The target was a type II toxin-antitoxin system RelE/ParE family toxin.

Target sequence: MYSVELSQRAQKFLEKLDNHLRERIEERLRKLEENPVPKDVKFIDRANGYKVFRYRIGDYRTLYKVKESEKIVLIAKIDKRPRVYSK

Starting nanobody (VHH), numbered sequentially along the chain: DVQLVESGGGLVQPGGSLRLSCAASGFTSNNYVVGWFRQAPGKEREFIGAIIWRTGLKFYAVSEKGRFTISRDNSKNTLYLQMNSLRPEDTAVYYCAADRSLQGFKNNPDYWGQGTLVTVSS

Predicted complex (target, then binder):
């Protein structure tokens, strides 16, 4: 099982959300604990040897990296999806 | 009512390790943020790291780079702080704290333990 960790950037974003939305996002991120690469994520790149993925949750997107040897999923940032760029 | 009781503090040599425990009780739901702060003599209280109790999601202070690890045991309602490679500047009173919101936790947690002293000295 993986440990899911929030970066400072992710924490600051979640602090600003209303509780119901924040809890919904947190529940979706918790599921990465058991499966760090679910079917609905997109592989983006490698950073320092770690795979980086994008996970979309409603109107939000999450970038995370998987540290396989440490069994850590690091949530690098969360932001609102830019519809102009997502098309 | 929420109660937090820290234990596991003591004297340890530089380079050593120590595990602190925080026994939690009185949670009315699993909707809490629970974590660790410390306060060294003459310094402001400083955030170390926390866990979102319902989900197990963790976050750490920027200054904590891998020496300290937070974990929990849901069956015992206990939060742990594993401290490795201890240095004299880690000497502080370590506090367990809790709040029902992430913003409240980072700003001024509603619930605090009494603290447990960790002294790192040769």
């Amino acid at each position: 099982m993986y440990s899911v960790e929030l970066s400072q950037r992710a924490q600051k974003f979640l602090e600003k959300l209303d509780n119901h939305l924040r809890e919904r996002i947190e529940e979706r991120l918790r599921k990465l604990e058991e499966n760090p690469v679910p079917k609905d994520v997109k592989f983006i790149d490698r950073a320092n040897g770690y795979k980086v993925f994008r996970y979309r949750i409603g109107d939000y997107r999450t970038l995370y990296k998987v540290k396989e040897s440490e069994k850590i999923v690091l949530i690098a940032k969360i932001d609102k999806r830019p519809r102009v760029y997502s098309k | 009512d929420v109660q937090l009781v820290e234990s596991g503090g003591g004297l340890v040599q530089p380079g050593g390790s120590l595990r602190l425990s925080c026994a939690a009780s009185g949670f009315t739901s699993n909707n809490y943020v629970v974590g660790w702060f410390r306060q060294a003599p003459g310094k402001e209280r400083e955030f170390i790291g926390a866990i979102i109790w319902r989900t197990g999601l963790k976050f750490y202070a920027v200054s904590e780079k891998g020496r300290f690890t937070i974990s929990r045991d849901n069956s015992k309602n206990t939060l742990y702080l594993q401290m490795n490679s201890l240095r004299p500047e880690d000497t502080a009173v370590y506090y367990c704290a809790a709040d029902r919101s992430l913003q409240g936790f980072k700003n001024n947690p509603d619930y605090w333990g009494q603290g447990t002293l960790v002294t790192v000295s040769s």

All structures here were computer models of the binder with its target, and the binding outcomes were predicted from them rather than measured.

The first step, R54S+K58F, scored far below the starting design, which served as the reference until a variant outscored it. Both swaps were in the binder's CDR2. Arg54 had rested against target Glu23 and formed salt bridges with Glu26 and Glu27 on the same helix. Binder Lys58 had hydrogen-bonded to target Ser3 and paired its backbone with the strand carrying Val4 and Leu6. The variant could not be placed reliably on the target, so there were no new contacts to examine. Removing positive charge near an acidic surface may have hurt, but the effects of the two swaps could not be separated.

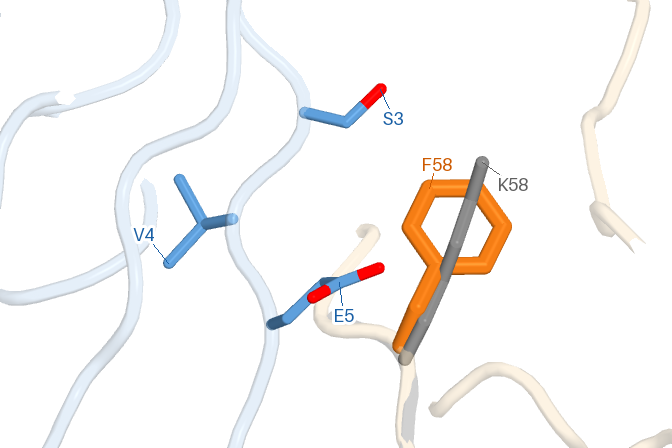
K58F beside target Ser3, Val4 and Glu5, with the old side chain in gray, the new one in orange and target residues in blue. The close-ups each come from a single predicted structure, whose polar contacts are dashed; a bond that most other predictions lack is treated as absent in the text.

R54K+T55L, also made on the starting design, was a large predicted loss. Lysine kept the positive charge at binder position 54, while leucine put a longer hydrophobic side chain where Thr55 had touched target Glu26 and Arg30. Again the modeling gave no trustworthy complex. Either lysine was a poor substitute for arginine or leucine fitted badly against the helix, and this step alone could not say which mattered.

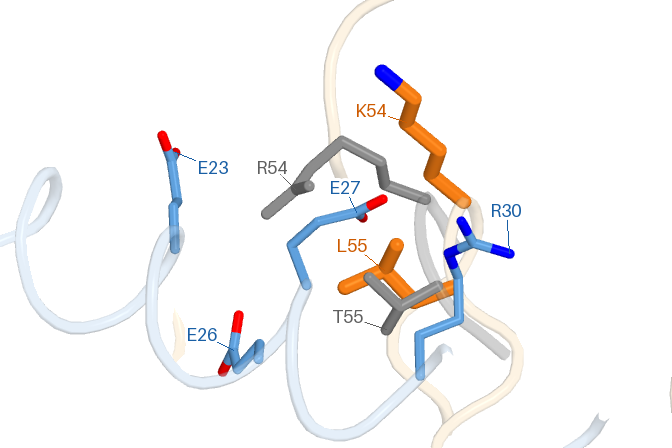
R54K and T55L with target Glu23, Glu26, Glu27 and Arg30.

L57I was predicted to improve binding, and this variant became the reference. In CDR2, Leu57 had reached between the target's strand and helix, touching Val4, Leu6, Glu26 and Leu29. Ile57 touched the same residues, so the contacts did not explain the gain. Isoleucine is as large as leucine but branches closer to the backbone. It may have fitted this mostly hydrophobic patch more snugly, or favored the extended backbone that neighboring Lys58 used to pair with the target.

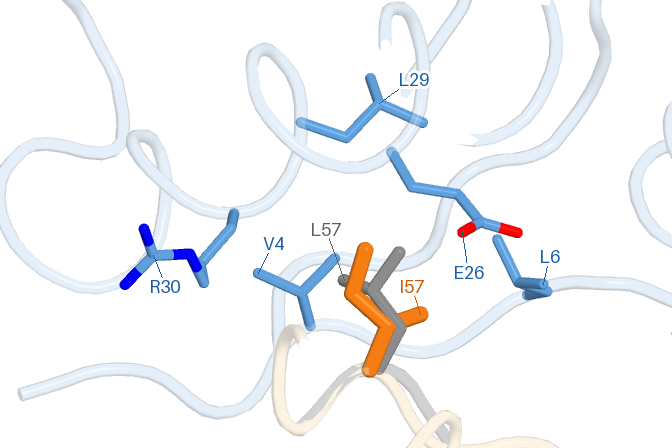
L57I among target Val4, Leu6, Glu26, Leu29 and Arg30.

With Ile57 in place, T55S+F59V scored below the reference and was dropped. Both swaps shrank CDR2 side chains. Binder Thr55 had lain against target Glu26, Glu27 and Arg30, whereas serine only grazed Glu26 and Arg30. Val59 still reached target Leu6 and Gln11, as Phe59 had. Elsewhere in the binder, Arg54 lost its salt bridge to target Glu27, Ile57 lost contact with target Leu29, and Leu102 with target Leu14. That pattern suggested a generally looser fit, although neither swap could be singled out.

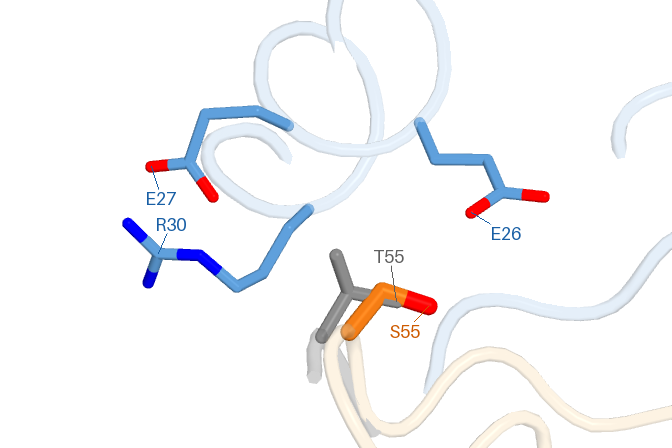
T55S next to target Glu26, Glu27 and Arg30.

T55H on its own was predicted to be harmful. Histidine kept the threonine's contacts with target Glu26, Glu27 and Arg30 and added a hydrogen bond to Glu27, while binder Arg54 lost its salt bridge to that same glutamate. One reading was that the ring was too bulky for this spot and disturbed the loop around it. The extra hydrogen bond did not make a better design, and Thr55 stayed.

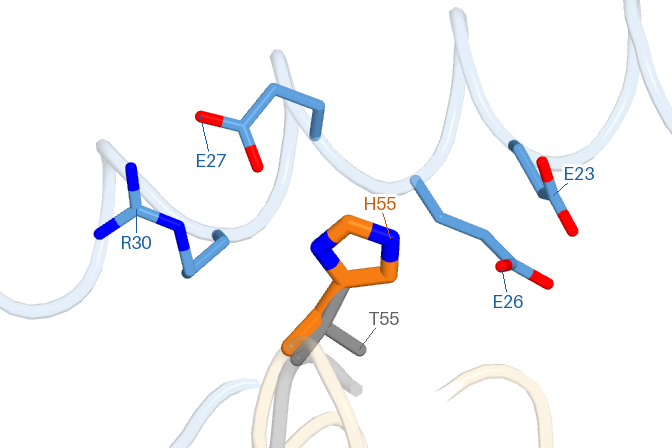
T55H alongside target Glu23, Glu26, Glu27 and Arg30.

K58F+F59S was predicted to impair binding severely. In the reference, binder Lys58 made backbone hydrogen bonds with target Val4 and Leu6, and Phe59 leaned on target Leu6 and Gln11. No dependable binding arrangement emerged for the variant. Phenylalanine can in principle make the same backbone bonds as lysine, so losing the ring at 59 was a plausible cause, though the pair did not establish it.

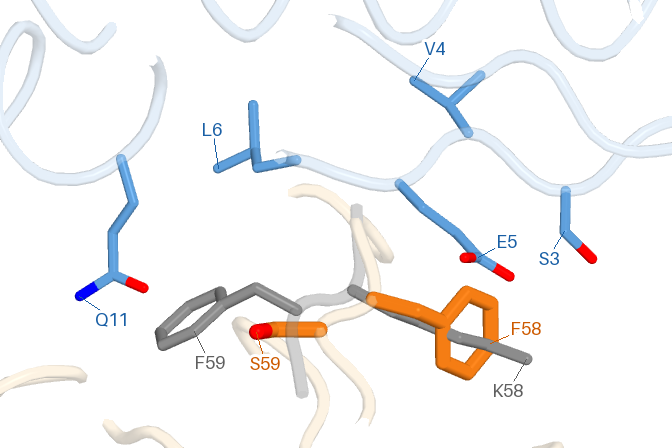
K58F and F59S with target Ser3, Val4, Glu5, Leu6 and Gln11.

F59S alone also scored far below the reference, and it too left the binder without a well-defined position. Replacing the ring that had covered target Leu6 and Gln11 with a small polar group was therefore enough for a large predicted loss, probably because the site needed nonpolar bulk beside the paired strands. This swap could have accounted for the previous step by itself, which left the effect of K58F unknown.

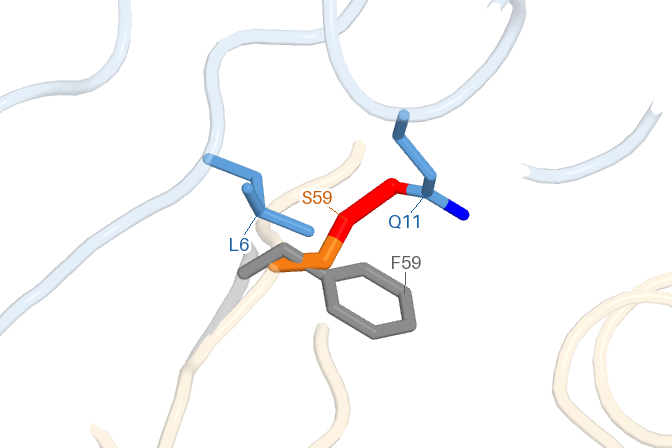
F59S beside target Leu6 and Gln11.

For R54H+K58P, the result was a large predicted loss. Binder Arg54 had contacted target Glu23 and Glu27, forming a salt bridge with the latter, and histidine is shorter and mostly uncharged. Proline at 58 removed the backbone NH from a residue whose main chain had bonded to target Val4 and Leu6. Broken strand pairing was a reasonable suspicion, but with two swaps and no credible model of the complex it remained an inference.

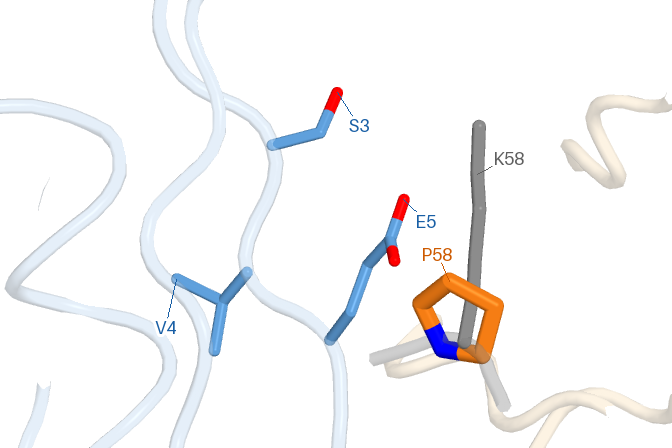
K58P next to target Ser3, Val4 and Glu5.

F59N+R100S was predicted to be very harmful, so the L57I variant remained the reference. Binder Phe59 had sat against target Leu6 and Gln11, while Arg100 in CDR3 had only brushed target Asn19 and Arg22. The variant's placement was too uncertain to read contacts from. A polar residue at 59 again went with a large loss, as in F59S, although a contribution from R100S could not be excluded.

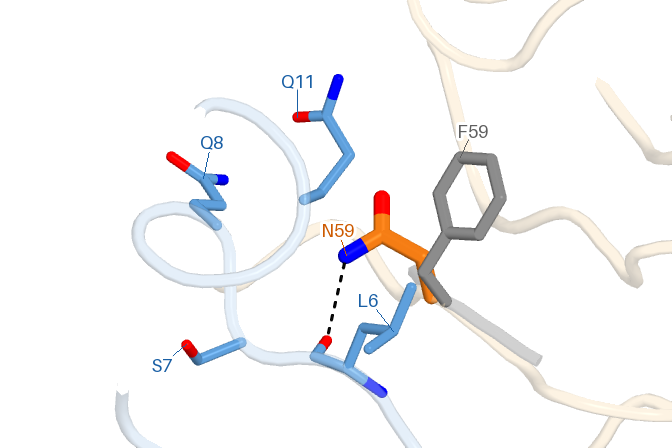
F59N with target Leu6, Ser7, Gln8 and Gln11.

T55V+L102M scored far above the reference, and both swaps were carried forward. Binder Val55 met target Glu26, Glu27 and Arg30 just as threonine had, with a methyl group in place of the hydroxyl. Those charged residues have nonpolar stems, which may have suited valine. In CDR3, Leu102 had touched target Gln11, Leu14, Glu15 and Arg22. Met102 kept the first three, gave up Arg22 and reached target Leu6, which binder Phe59 no longer touched. Methionine's flexible, unbranched chain seemed able to extend from the helix across to the strand. How the predicted gain divided between the swaps could not be told from this step.

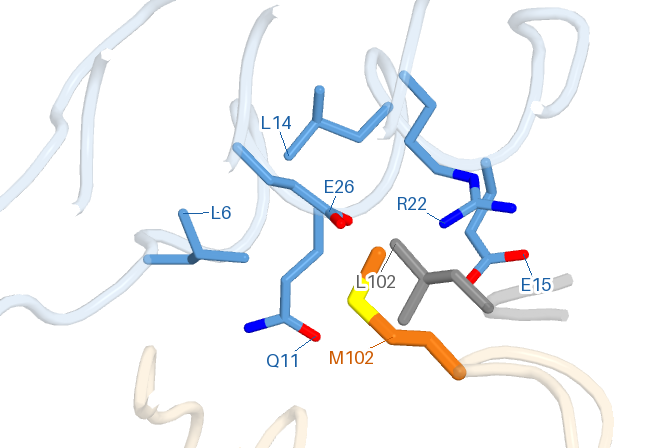
L102M among target Leu6, Gln11, Leu14, Glu15, Arg22 and Glu26.

On that new reference, V55Q+S101Y gave a large predicted loss. Glutamine put a longer, polar side chain where binder Val55 had fitted against target Glu26, Glu27 and Arg30. Tyrosine added a big ring at CDR3 position 101, where serine had made no consistent contact with the target. The modeling did not settle on a convincing complex. A poor fit at 55, a distorted CDR3 or both could have been responsible.

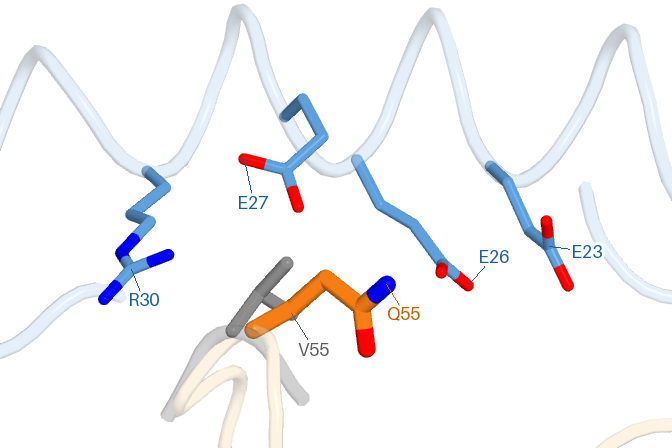
V55Q laid onto the earlier design's pose, with target Glu23, Glu26, Glu27 and Arg30.

S101T+M102I was predicted to impair binding and was not kept. Neither serine nor threonine at binder position 101 engaged the target in a lasting way. At 102, methionine had spanned target Leu6, Gln11, Leu14 and Glu15, but isoleucine reached only Glu15. Binder Phe59 regained its contact with target Leu6, which evidently did not compensate. The shorter reach of isoleucine was the likelier explanation, though an indirect effect of Thr101 on the loop was possible.

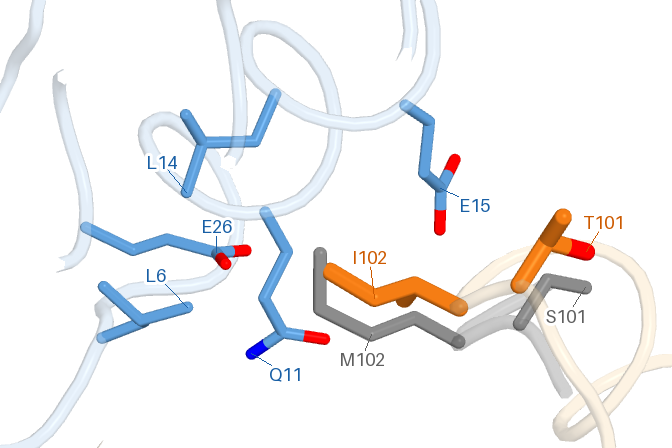
S101T and M102I with target Leu6, Gln11, Leu14, Glu15 and Glu26.

R54K by itself was predicted to be harmless, scoring about level with the reference, which kept its arginine. Binder Arg54 had touched target Glu23 and formed salt bridges with Glu26 and Glu27, but it also lay close to the positive charge of target Arg22. Lys54 held no persistent contact at all. The salt bridges thus seemed to be worth little overall, perhaps because the nearby repulsion offset them. This also cast suspicion on leucine in the earlier R54K+T55L pair, with the caveat that the background sequence had changed since then.

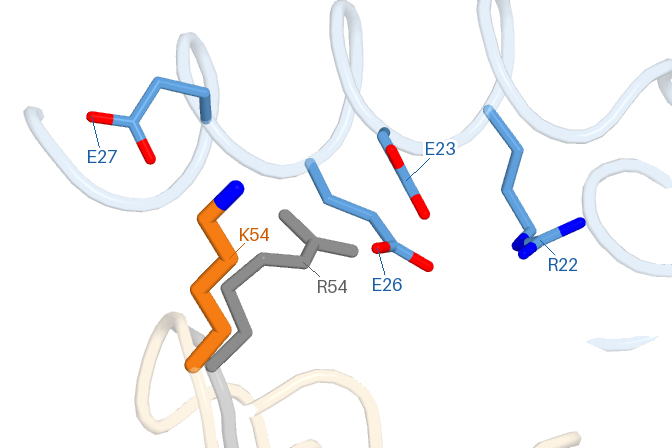
R54K near target Arg22, Glu23, Glu26 and Glu27.

Q103K in CDR3 brought a predicted gain and joined the reference. Binder Gln103 had rested against target Glu15 and made a hydrogen bond to it involving the backbone. Lys103 kept the packing without that bond. A positive side chain near the glutamate may have improved the electrostatic match, but the model showed no salt bridge from Lys103, so the contacts alone did not account for the improvement.

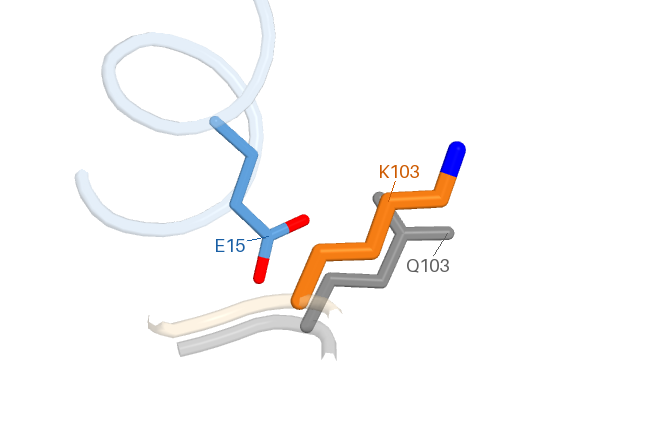
Q103K beside target Glu15.

V55E scored far below the updated reference. Binder Glu55 still touched target Glu26 and Arg30, but it lost the valine's contact with Glu27 and brought a negative charge close to Glu26. Next to it, binder Arg54 lost its contact with target Glu23 and its salt bridges to Glu26 and Glu27, while Phe59 picked up target Leu6. Repulsion from the acidic helix was the most natural explanation, since R54K had suggested that losing the arginine's contacts cost little.

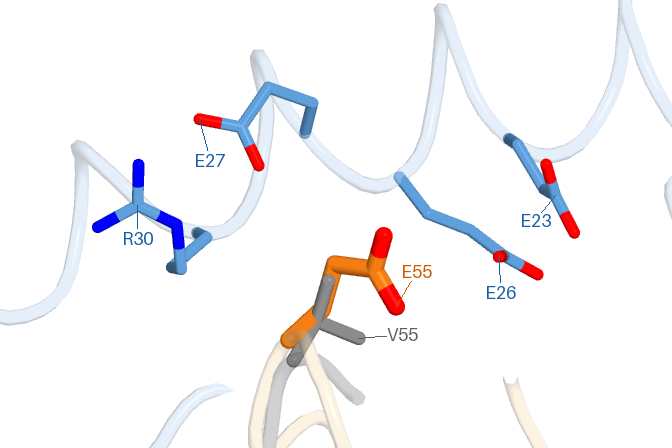
V55E with target Glu23, Glu26, Glu27 and Arg30.

M102L, which restored the starting residue, was predicted to be harmful. In the reference, binder Met102 touched target Leu6, Gln11 and Glu15. Leucine touched Leu14 and Glu15 instead. Several contacts appeared elsewhere without rescuing the design: binder Arg54 hydrogen-bonded to the backbone of target Glu23, Phe59 met target Leu6, and Lys106 settled against target Glu15. Because this step isolated position 102, it showed that methionine contributed to the predicted binding in its own right, probably through its reach toward target Leu6.

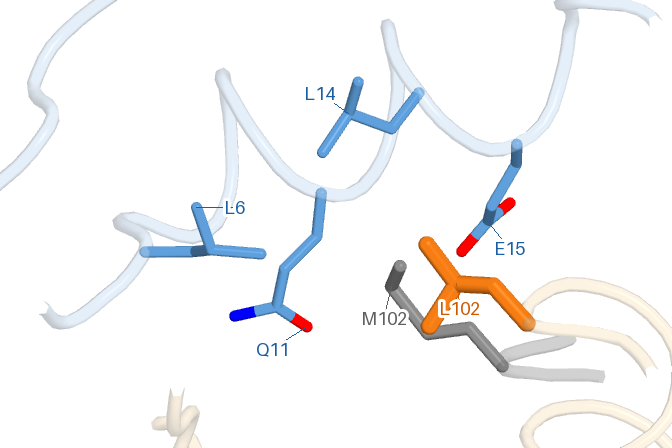
M102L among target Leu6, Gln11, Leu14 and Glu15.

With I57S came a large predicted loss. Binder Ile57 had nestled among target Val4, Leu6, Glu26 and Leu29, and the serine variant had no reliable placement on the target. A small hydroxyl-bearing side chain would presumably have left that nonpolar patch unfilled. Together with L57I, this suggested that position 57 was a hydrophobic anchor where both bulk and shape mattered.

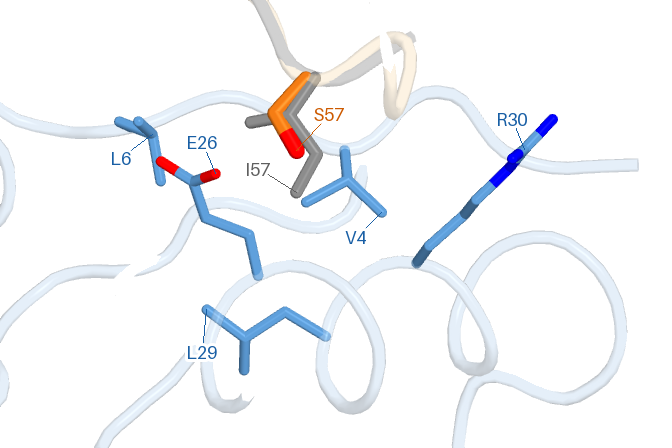
I57S with target Val4, Leu6, Glu26, Leu29 and Arg30.

V55Y scored below the reference, so valine stayed. Tyrosine kept the contacts with target Glu26, Glu27 and Arg30 and extended to Glu23, while binder Arg54 lost its hold on target Glu23, Glu26 and Glu27. As with histidine, a ring at 55 gained a contact of its own and still fared worse. Since the arginine's contacts had looked dispensable, an awkward fit of the large side chain against the helix seemed the better explanation.

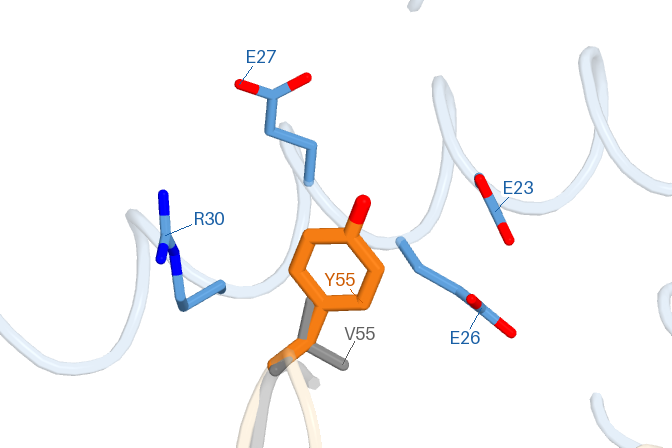
V55Y alongside target Glu23, Glu26, Glu27 and Arg30.

The best design overall carried T55V+L57I+L102M+Q103K. It scored far above the starting nanobody, and its interface was modeled with confidence.

Final sequence: DVQLVESGGGLVQPGGSLRLSCAASGFTSNNYVVGWFRQAPGKEREFIGAIIWRVGIKFYAVSEKGRFTISRDNSKNTLYLQMNSLRPEDTAVYYCAADRSMKGFKNNPDYWGQGTLVTVSS

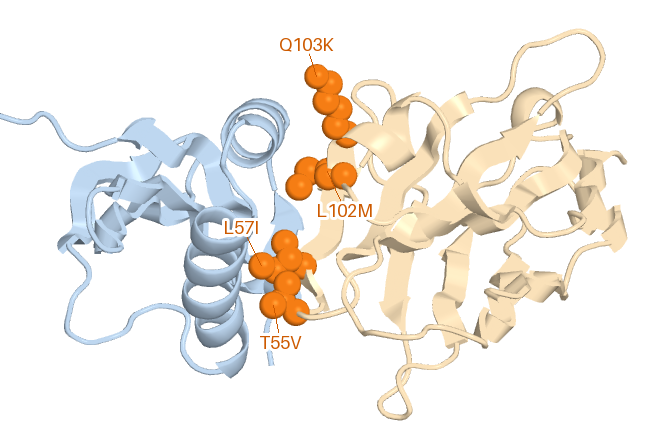
The whole final complex, with the target in pale blue, the binder in pale orange and the side chains that differ from the start as orange spheres.

Taken together, the predictions favored a binder that paired its CDR2 backbone with the target's strand and surrounded that pairing with hydrophobic side chains. Binder Lys58 supplied the backbone bonds to target Val4 and Leu6, which made proline a risky choice there, although position 58 was never changed alone. Isoleucine did best at 57, against target Val4, Leu6 and Leu29. Phenylalanine was favored at 59, beside target Gln11, and methionine at 102, where it reached target Leu6 as the branched alternatives did not. At 55, compact valine was part of the best design, while the rings tried there scored lower.

Around that core, the predictions favored positive charge near target Glu15, where binder Lys103 packed and Lys106 formed a salt bridge. Position 54 accepted lysine as readily as arginine. Binder Ile52 and the framework residues Tyr60 and Val62 also touched the target, but like Lys106 they were never varied, so their importance was untested. The clearest things to avoid were a small polar residue at 57 or 59, and a bulky ring or, above all, a negative charge at 55, facing the target's acidic helix.